How can a nanobody grip a helical surface where greasy and aromatic side chains lie among charged and polar ones? On this site of a cyanobacterial hemerythrin, it must cover hydrophobic groups without stranding polar ones away from water. All structures and outcomes here are computed, and none has been measured.

Target: MATWNESLKIGVPLIDVQHQQLFDQMDLLVDSIRNKKDFKQIKNILHFLKMYVANHFGYEEQCMHLYKCPMAGQNQLAHLYFNKRLTEIEVLVDSAQSLDHVADKVSQELIHWFVNHVRGIDSNLGPCAQPTG

Starting nanobody: QVQLQESGGGLVQPGGSLRLSCAASGSISSIDAIGWYRQAPGKQRELVAAILDESLKYYADSVKGRFTISRDNAKNTVYLQMNSLKPEDTAVYYCTANDFGYNLQYWGQGTQVTVSS

Modelled complex:
Amino acid sequence: MATWNESLKIGVPLIDVQHQQLFDQMDLLVDSIRNKKDFKQIKNILHFLKMYVANHFGYEEQCMHLYKCPMAGQNQLAHLYFNKRLTEIEVLVDSAQSLDHVADKVSQELIHWFVNHVRGIDSNLGPCAQPTG
Amino acid sequence: QVQLQESGGGLVQPGGSLRLSCAASGSISSIDAIGWYRQAPGKQRELVAAILDESLKYYADSVKGRFTISRDNAKNTVYLQMNSLKPEDTAVYYCTANDFGYNLQYWGQGTQVTVSS
């Protein structure tokens, strides 16, 4: 089942597309680990995810800076936290003999966290970026 | 639930140095990051620096190379060493703490830093 759904939209079209892609890639990572795909395939998904996260966070942070969103600082700190968690997952994938527990860590520490981040912080970008009528 | 006490502010000449301290107490085991915001008169608050751990720190572009954030875990205290201070660094500096798991942010009362010749 896909994590992305319409209730996660924040109303900024490019960011909504990026959020959907991020959730799709994290879901693919979890599915690939649980279906026992070889480590090369899993590492390739993880490397793409890392690159896409970096680009997405950079774009989102620029938007919040441009529109002087009050959550911009908290958002930057949250992104540092997520990158730390993602790096810890990468280390586990690189060093593990078995990935049996890694899928649960991705689900709990990346996917669930990112849902809450989108709902709690990123949702403020839509109202912040819209001129008042 | 989390209490933050700032100290170390004051008046300093341009080019001078100050060290701010932030002592954290209360339910601090869930705090992921401690940092410093500043607010100059008539301006928005801006994030100046933050520390998640010794290898993961944030600095605003305006303070990179001049400010250093550090943490003494035994004392639950975060320090902001501010060197080569400029008049534009004049602001109230607030210690903040973040619990990213619950999207909570805690604030200290602020300490005034004034850089004036």

Numbering runs sequentially along each chain, not by an antibody scheme. Each mutant is made from, and compared with, the best design so far, called the template. Mutated residues are always the binder's, and the residues they touch are the target's.

## Position 58

In CDR2, Tyr58 hydrogen-bonds to Gln76 and lies against it and Leu80. What follows from changing tyrosine 58 to aspartate?

Result: The modelled interface deteriorates sharply, with no reliable pose. A short, charged side chain probably cannot replace the ring's packing.

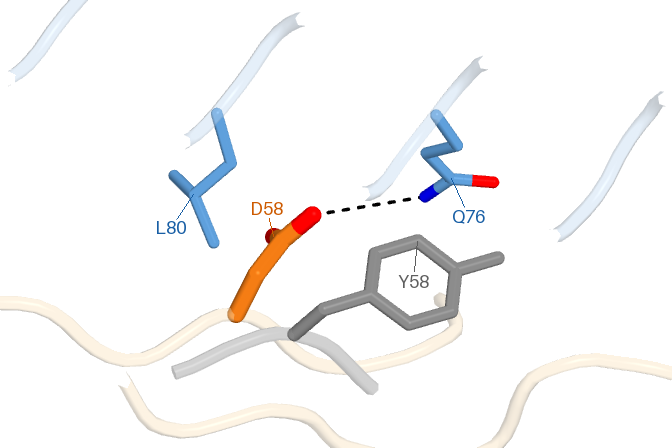
Tyrosine 58 to aspartate near Gln76 and Leu80, with the old side chain gray, the new one orange and target residues blue. Throughout, dashed lines are the polar contacts of just the one model drawn; some don't hold up in repeat predictions, and the text doesn't count them.

## Positions 100 and 103

In CDR3, Phe100 contacts Leu77, Ala78 and Tyr81, while Asn103 grazes Gln74 and Gly120. How do phenylalanine 100 to arginine and asparagine 103 to serine fare together?

Result: The mutant is predicted to bind far more weakly and cannot be placed confidently. Charge on a hydrophobic patch is a plausible cause, though neither mutation is isolated.

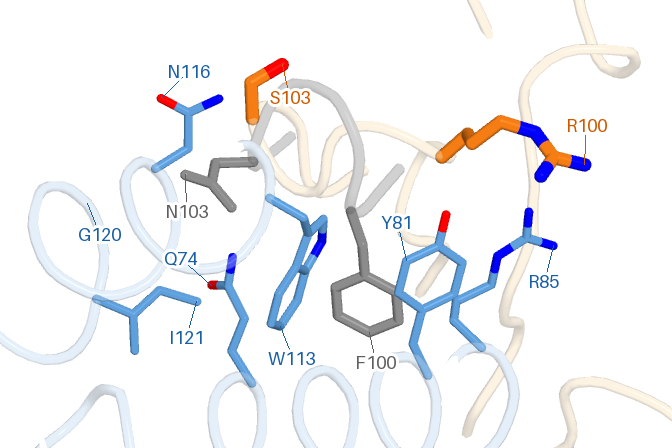
Phenylalanine 100 to arginine and asparagine 103 to serine, overlaid on the template's pose near Tyr81, Trp113 and Gly120.

## Position 100

What about phenylalanine 100 to tryptophan, a larger ring against Leu77, Ala78 and Tyr81?

Result: The mutation is predicted to be tolerated, with no real change, and the template stays. Trp100 touches the same residues, so its extra area apparently adds little.

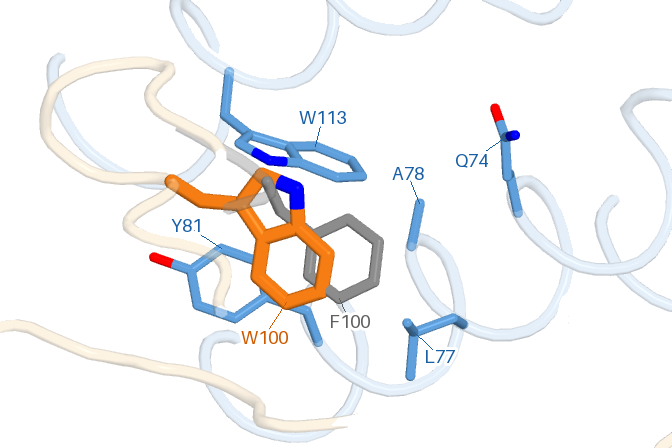
Phenylalanine 100 to tryptophan beside Leu77, Ala78 and Tyr81.

## Positions 53 and 101

Asp53 in CDR2 forms a salt bridge with Lys84; Gly101 in CDR3 has no steady partner. What do aspartate 53 to glutamate and glycine 101 to leucine do?

Result: The modelled interface improves, and this mutant becomes the template. Glu53 only brushes Lys84, but Leu101 rests against Glu109 and binder Tyr37 gains a hydrogen bond to Gln74. New packing may outweigh the lost bridge, although the mutations are not tested separately.

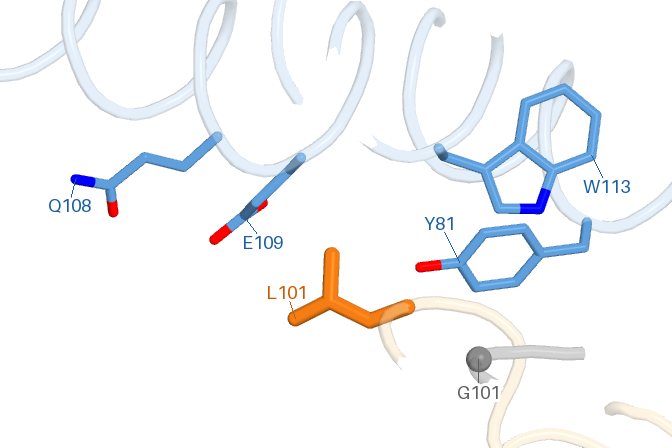
Glycine 101 to leucine among Tyr81, Glu109 and Trp113.

## Position 102

Tyr102 in CDR3 makes no lasting contact. Does tyrosine 102 to glutamate matter?

Result: It is predicted to strengthen binding and is carried forward. Glu102 has no steady partner either, so the contacts leave the gain unexplained.

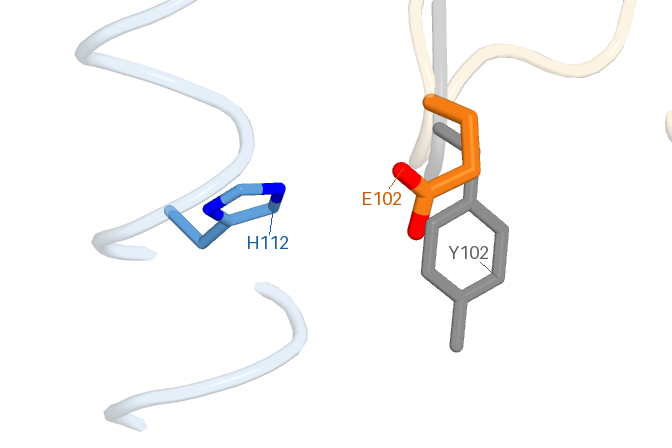
Tyrosine 102 to glutamate near His112.

## Positions 53 and 100

Glu53 skims Lys84, and Phe100 sits on Leu77, Ala78 and Tyr81. What comes of glutamate 53 to lysine with phenylalanine 100 to leucine?

Result: The pair is predicted to stabilize the complex, giving a new template. Lys53 has no steady contact, but binder Glu54 now meets Lys84 and forms a salt bridge with Arg85, despite the like-charged Glu88 nearby. Leu100 keeps Leu77 and Tyr81 and adds a backbone hydrogen bond to Trp113. Both loops seem to resettle.

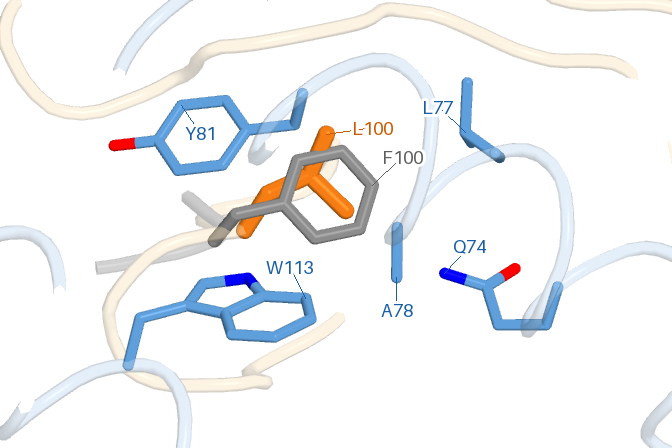
Phenylalanine 100 to leucine near Leu77, Tyr81 and Trp113.

## Positions 52 and 54

In CDR2, Leu52 covers Leu77, Leu80 and Tyr81, and Glu54 pairs with Arg85. How does the site take leucine 52 to tryptophan plus glutamate 54 to isoleucine?

Result: Predicted binding weakens greatly, and no dependable pose emerges. Tryptophan may crowd the helix, and isoleucine cannot form the salt bridge.

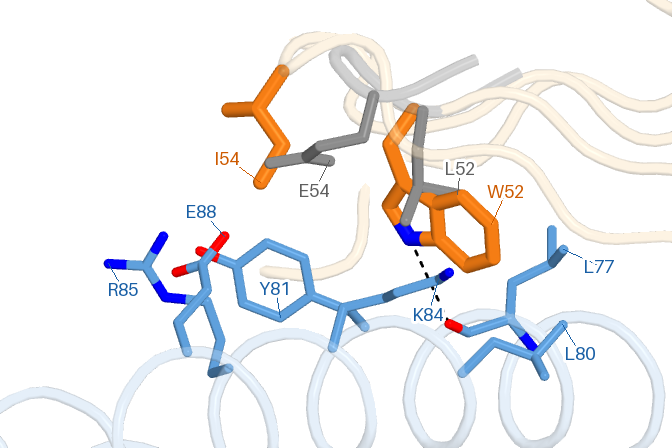
Leucine 52 to tryptophan and glutamate 54 to isoleucine, facing Leu80, Tyr81 and Arg85.

## Positions 33 and 102

Ala33 in CDR1 touches Leu77, and in this template Glu102 hydrogen-bonds to His112. What happens on shortening both, alanine 33 to glycine and glutamate 102 to aspartate?

Result: The pair is predicted to be severely damaging. Gly33 loses Leu77, Asp102 merely grazes Asn116, and the bridge from binder Glu54 to Arg85 disappears. Both side chains probably fall short of their partners.

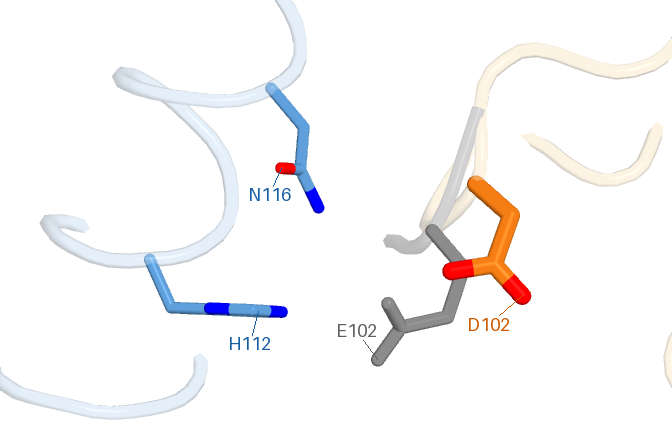
Glutamate 102 to aspartate near His112 and Asn116.

## Positions 100 and 101

Leu100 lies on Leu77 and Tyr81. Leu101 now rests on His112 and Trp113, with a backbone hydrogen bond to Asn116. What of leucine 100 to phenylalanine with leucine 101 to aspartate?

Result: The modelled interface deteriorates greatly. Phe100 adds packing on Ala78 and Trp113, while Asp101 switches to a hydrogen bond with Tyr81 and a salt bridge with Arg85. These apparently do not repay the loss of leucine's contacts.

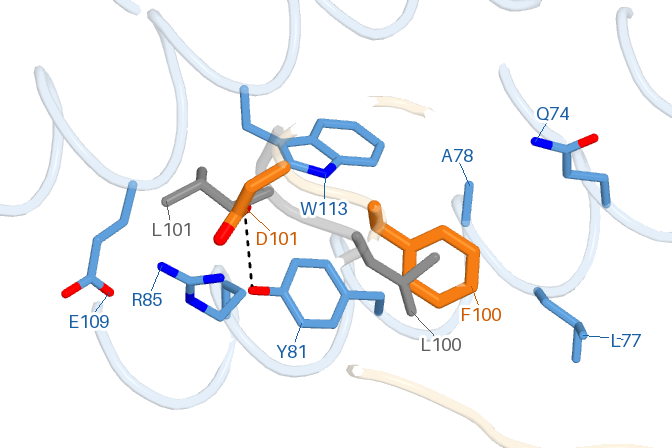
Leucine 100 to phenylalanine and leucine 101 to aspartate near Tyr81, Arg85 and Trp113.

## Positions 52 and 58

Leu52 spans Leu77, Leu80 and Tyr81; Tyr58 now leans on Gly73 and Gln76. What is the effect of leucine 52 to serine and tyrosine 58 to valine?

Result: The mutant is predicted to bind much more weakly, and its placement is uncertain. Shrinking both side chains likely strips packing from the helix.

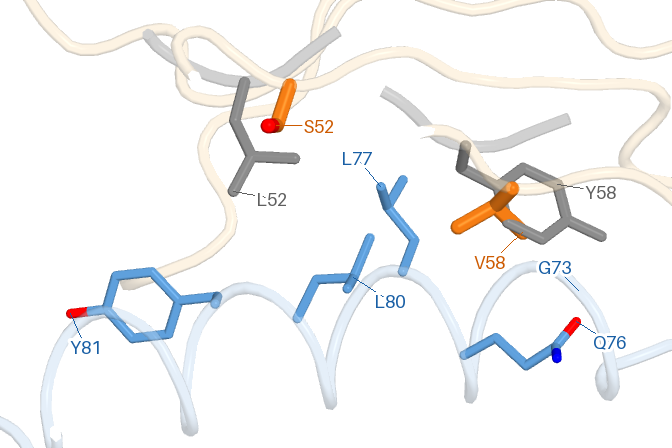
Leucine 52 to serine and tyrosine 58 to valine along Gln76, Leu77 and Leu80.

## Positions 50 and 100

Ala50 in CDR2 touches Leu77, as does Leu100. How do alanine 50 to leucine and leucine 100 to phenylalanine turn out?

Result: They are predicted to destabilize the complex severely, leaving no trustworthy pose. Added bulk may overcrowd Leu77.

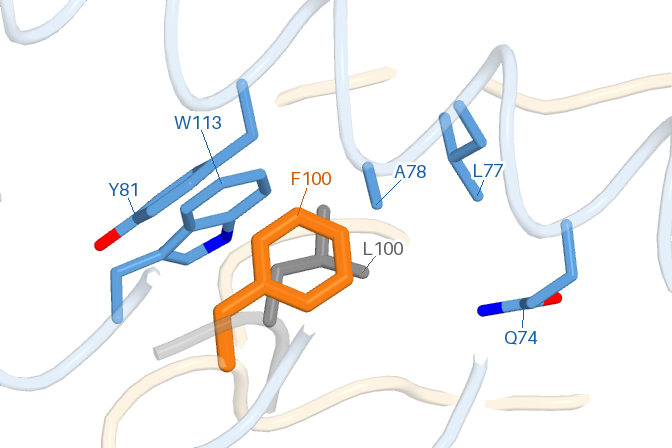
Leucine 100 to phenylalanine, overlaid on the template's pose near Leu77 and Tyr81.

## Positions 50 and 56

In CDR2, Ala50 meets Leu77 and Leu56 lies against Lys84. What do alanine 50 to tryptophan and leucine 56 to aspartate bring?

Result: Predicted binding is far weaker. Trp50 reaches Leu80 and Asp56 forms a salt bridge with Lys84, but the binder's framework residues Tyr37, Gln44 and Leu47 lose contacts. The large ring may prop the framework away.

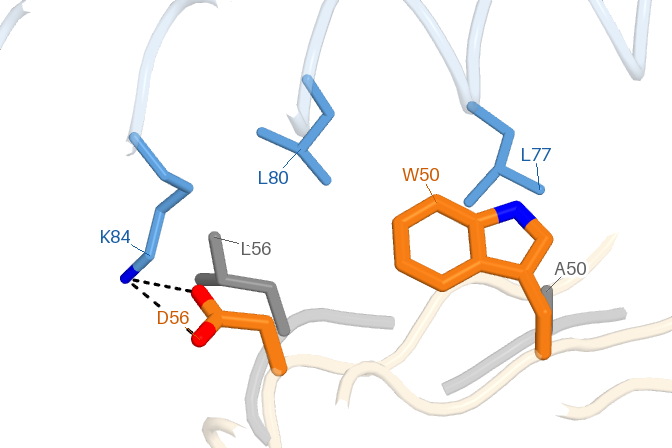
Alanine 50 to tryptophan and leucine 56 to aspartate near Leu77, Leu80 and Lys84.

## Positions 98 and 101

Asn98 in CDR3 hydrogen-bonds to Gln74, and Leu101 covers His112 and Trp113. How does the loop respond to asparagine 98 to aspartate and leucine 101 to aspartate?

Result: The modelled interface deteriorates steeply. Asp98 loses the hydrogen bond, and Asp101 again turns to Tyr81. Both mutants carrying Asp101 do poorly, suggesting a preference for hydrophobic packing here, though neither isolates it.

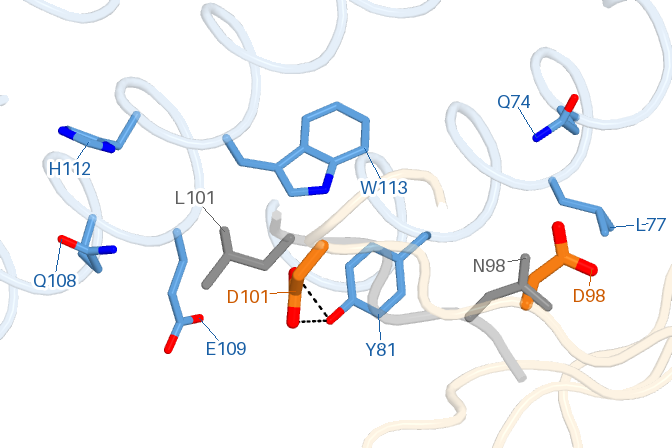
Asparagine 98 to aspartate and leucine 101 to aspartate near Gln74, Tyr81 and Trp113.

## Position 102

Glu102 lies against His112 and hydrogen-bonds to it. What does the reversal, glutamate 102 to tyrosine, do?

Result: It is predicted to be highly damaging, with no credible pose. Glutamate again outdoes tyrosine; in this template, its pairing with histidine may help seat the loop.

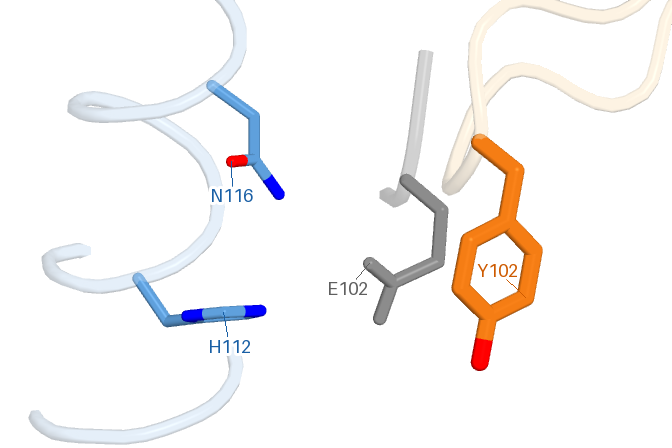
Glutamate 102 to tyrosine near His112 and Asn116.

## Position 100

Leu100 contacts Leu77 and Tyr81, and its backbone bonds to Trp113. How does leucine 100 to phenylalanine fare alone?

Result: The mutant is predicted to bind more weakly. Phe100 keeps those contacts and adds Ala78, but binder Ala33 loses Leu77 and binder Asn103 loses Ile121. The ring seems to displace its neighbours. This plain decline also suggests that the partner mutations deepen the earlier losses with Phe100.

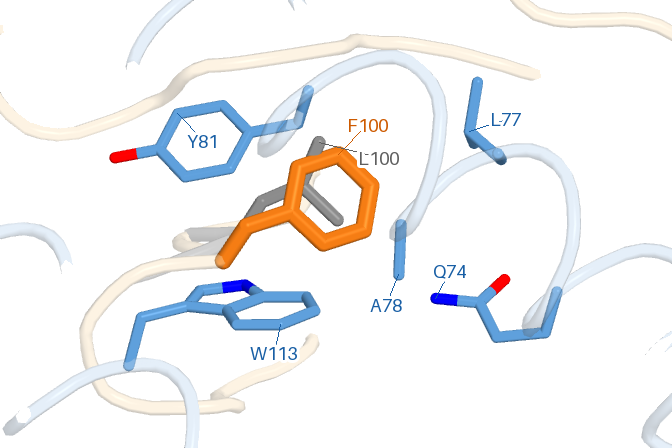
Leucine 100 to phenylalanine beside Leu77, Ala78 and Tyr81.

## Positions 100 and 102

With Leu100 on Leu77 and Tyr81, and Glu102 on His112, what follows from leucine 100 to tyrosine and glutamate 102 to aspartate?

Result: The pair is predicted to weaken binding greatly. Tyr100 contacts Ala78, Tyr81 and Trp113 but gives up Leu77 and the backbone hydrogen bond, while Asp102 again misses His112. Either change could contribute.

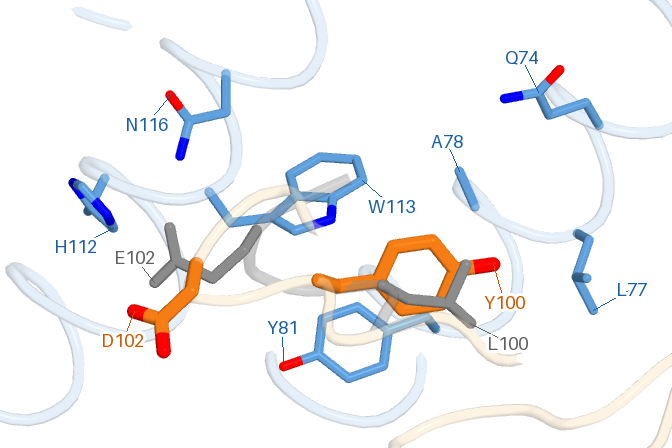
Leucine 100 to tyrosine and glutamate 102 to aspartate near Tyr81, His112 and Trp113.

## What the target wants

The best design carries Lys53, Leu100, Leu101 and Glu102. Its modelled interface is confident, and it is predicted to bind far more tightly than the start.

Final nanobody: QVQLQESGGGLVQPGGSLRLSCAASGSISSIDAIGWYRQAPGKQRELVAAILKESLKYYADSVKGRFTISRDNAKNTVYLQMNSLKPEDTAVYYCTANDLLENLQYWGQGTQVTVSS

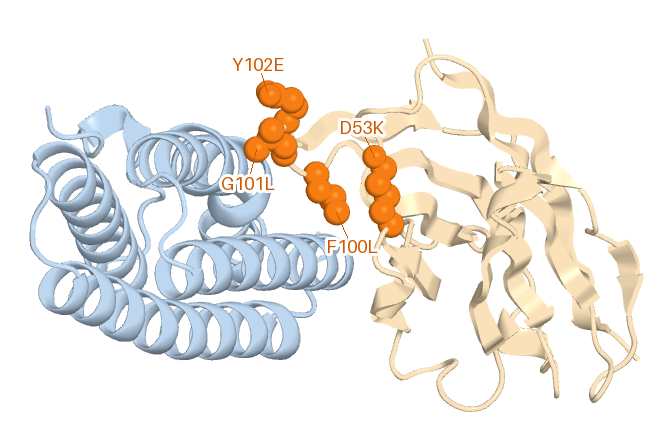
The final complex, with the target pale blue, the binder pale orange and the changed side chains as orange spheres.

The predictions favor compact hydrophobic side chains around the target's Leu77, Leu80 and Tyr81: alanine at binder positions 33 and 50, and leucine at 52 and 100. They also favor Tyr58 against the target's Gln76, and Leu101 on its His112 and Trp113. Polar partners complete the modelled interface, with binder Glu102 reaching His112, Glu54 pairing with Arg85, and Tyr37 and Asn98 bonding to Gln74.

Although much of the evidence comes from paired mutations, the predictions argue against extra bulk around Leu77, shortening Glu102, and replacing packing side chains with aspartate, even when that creates a salt bridge.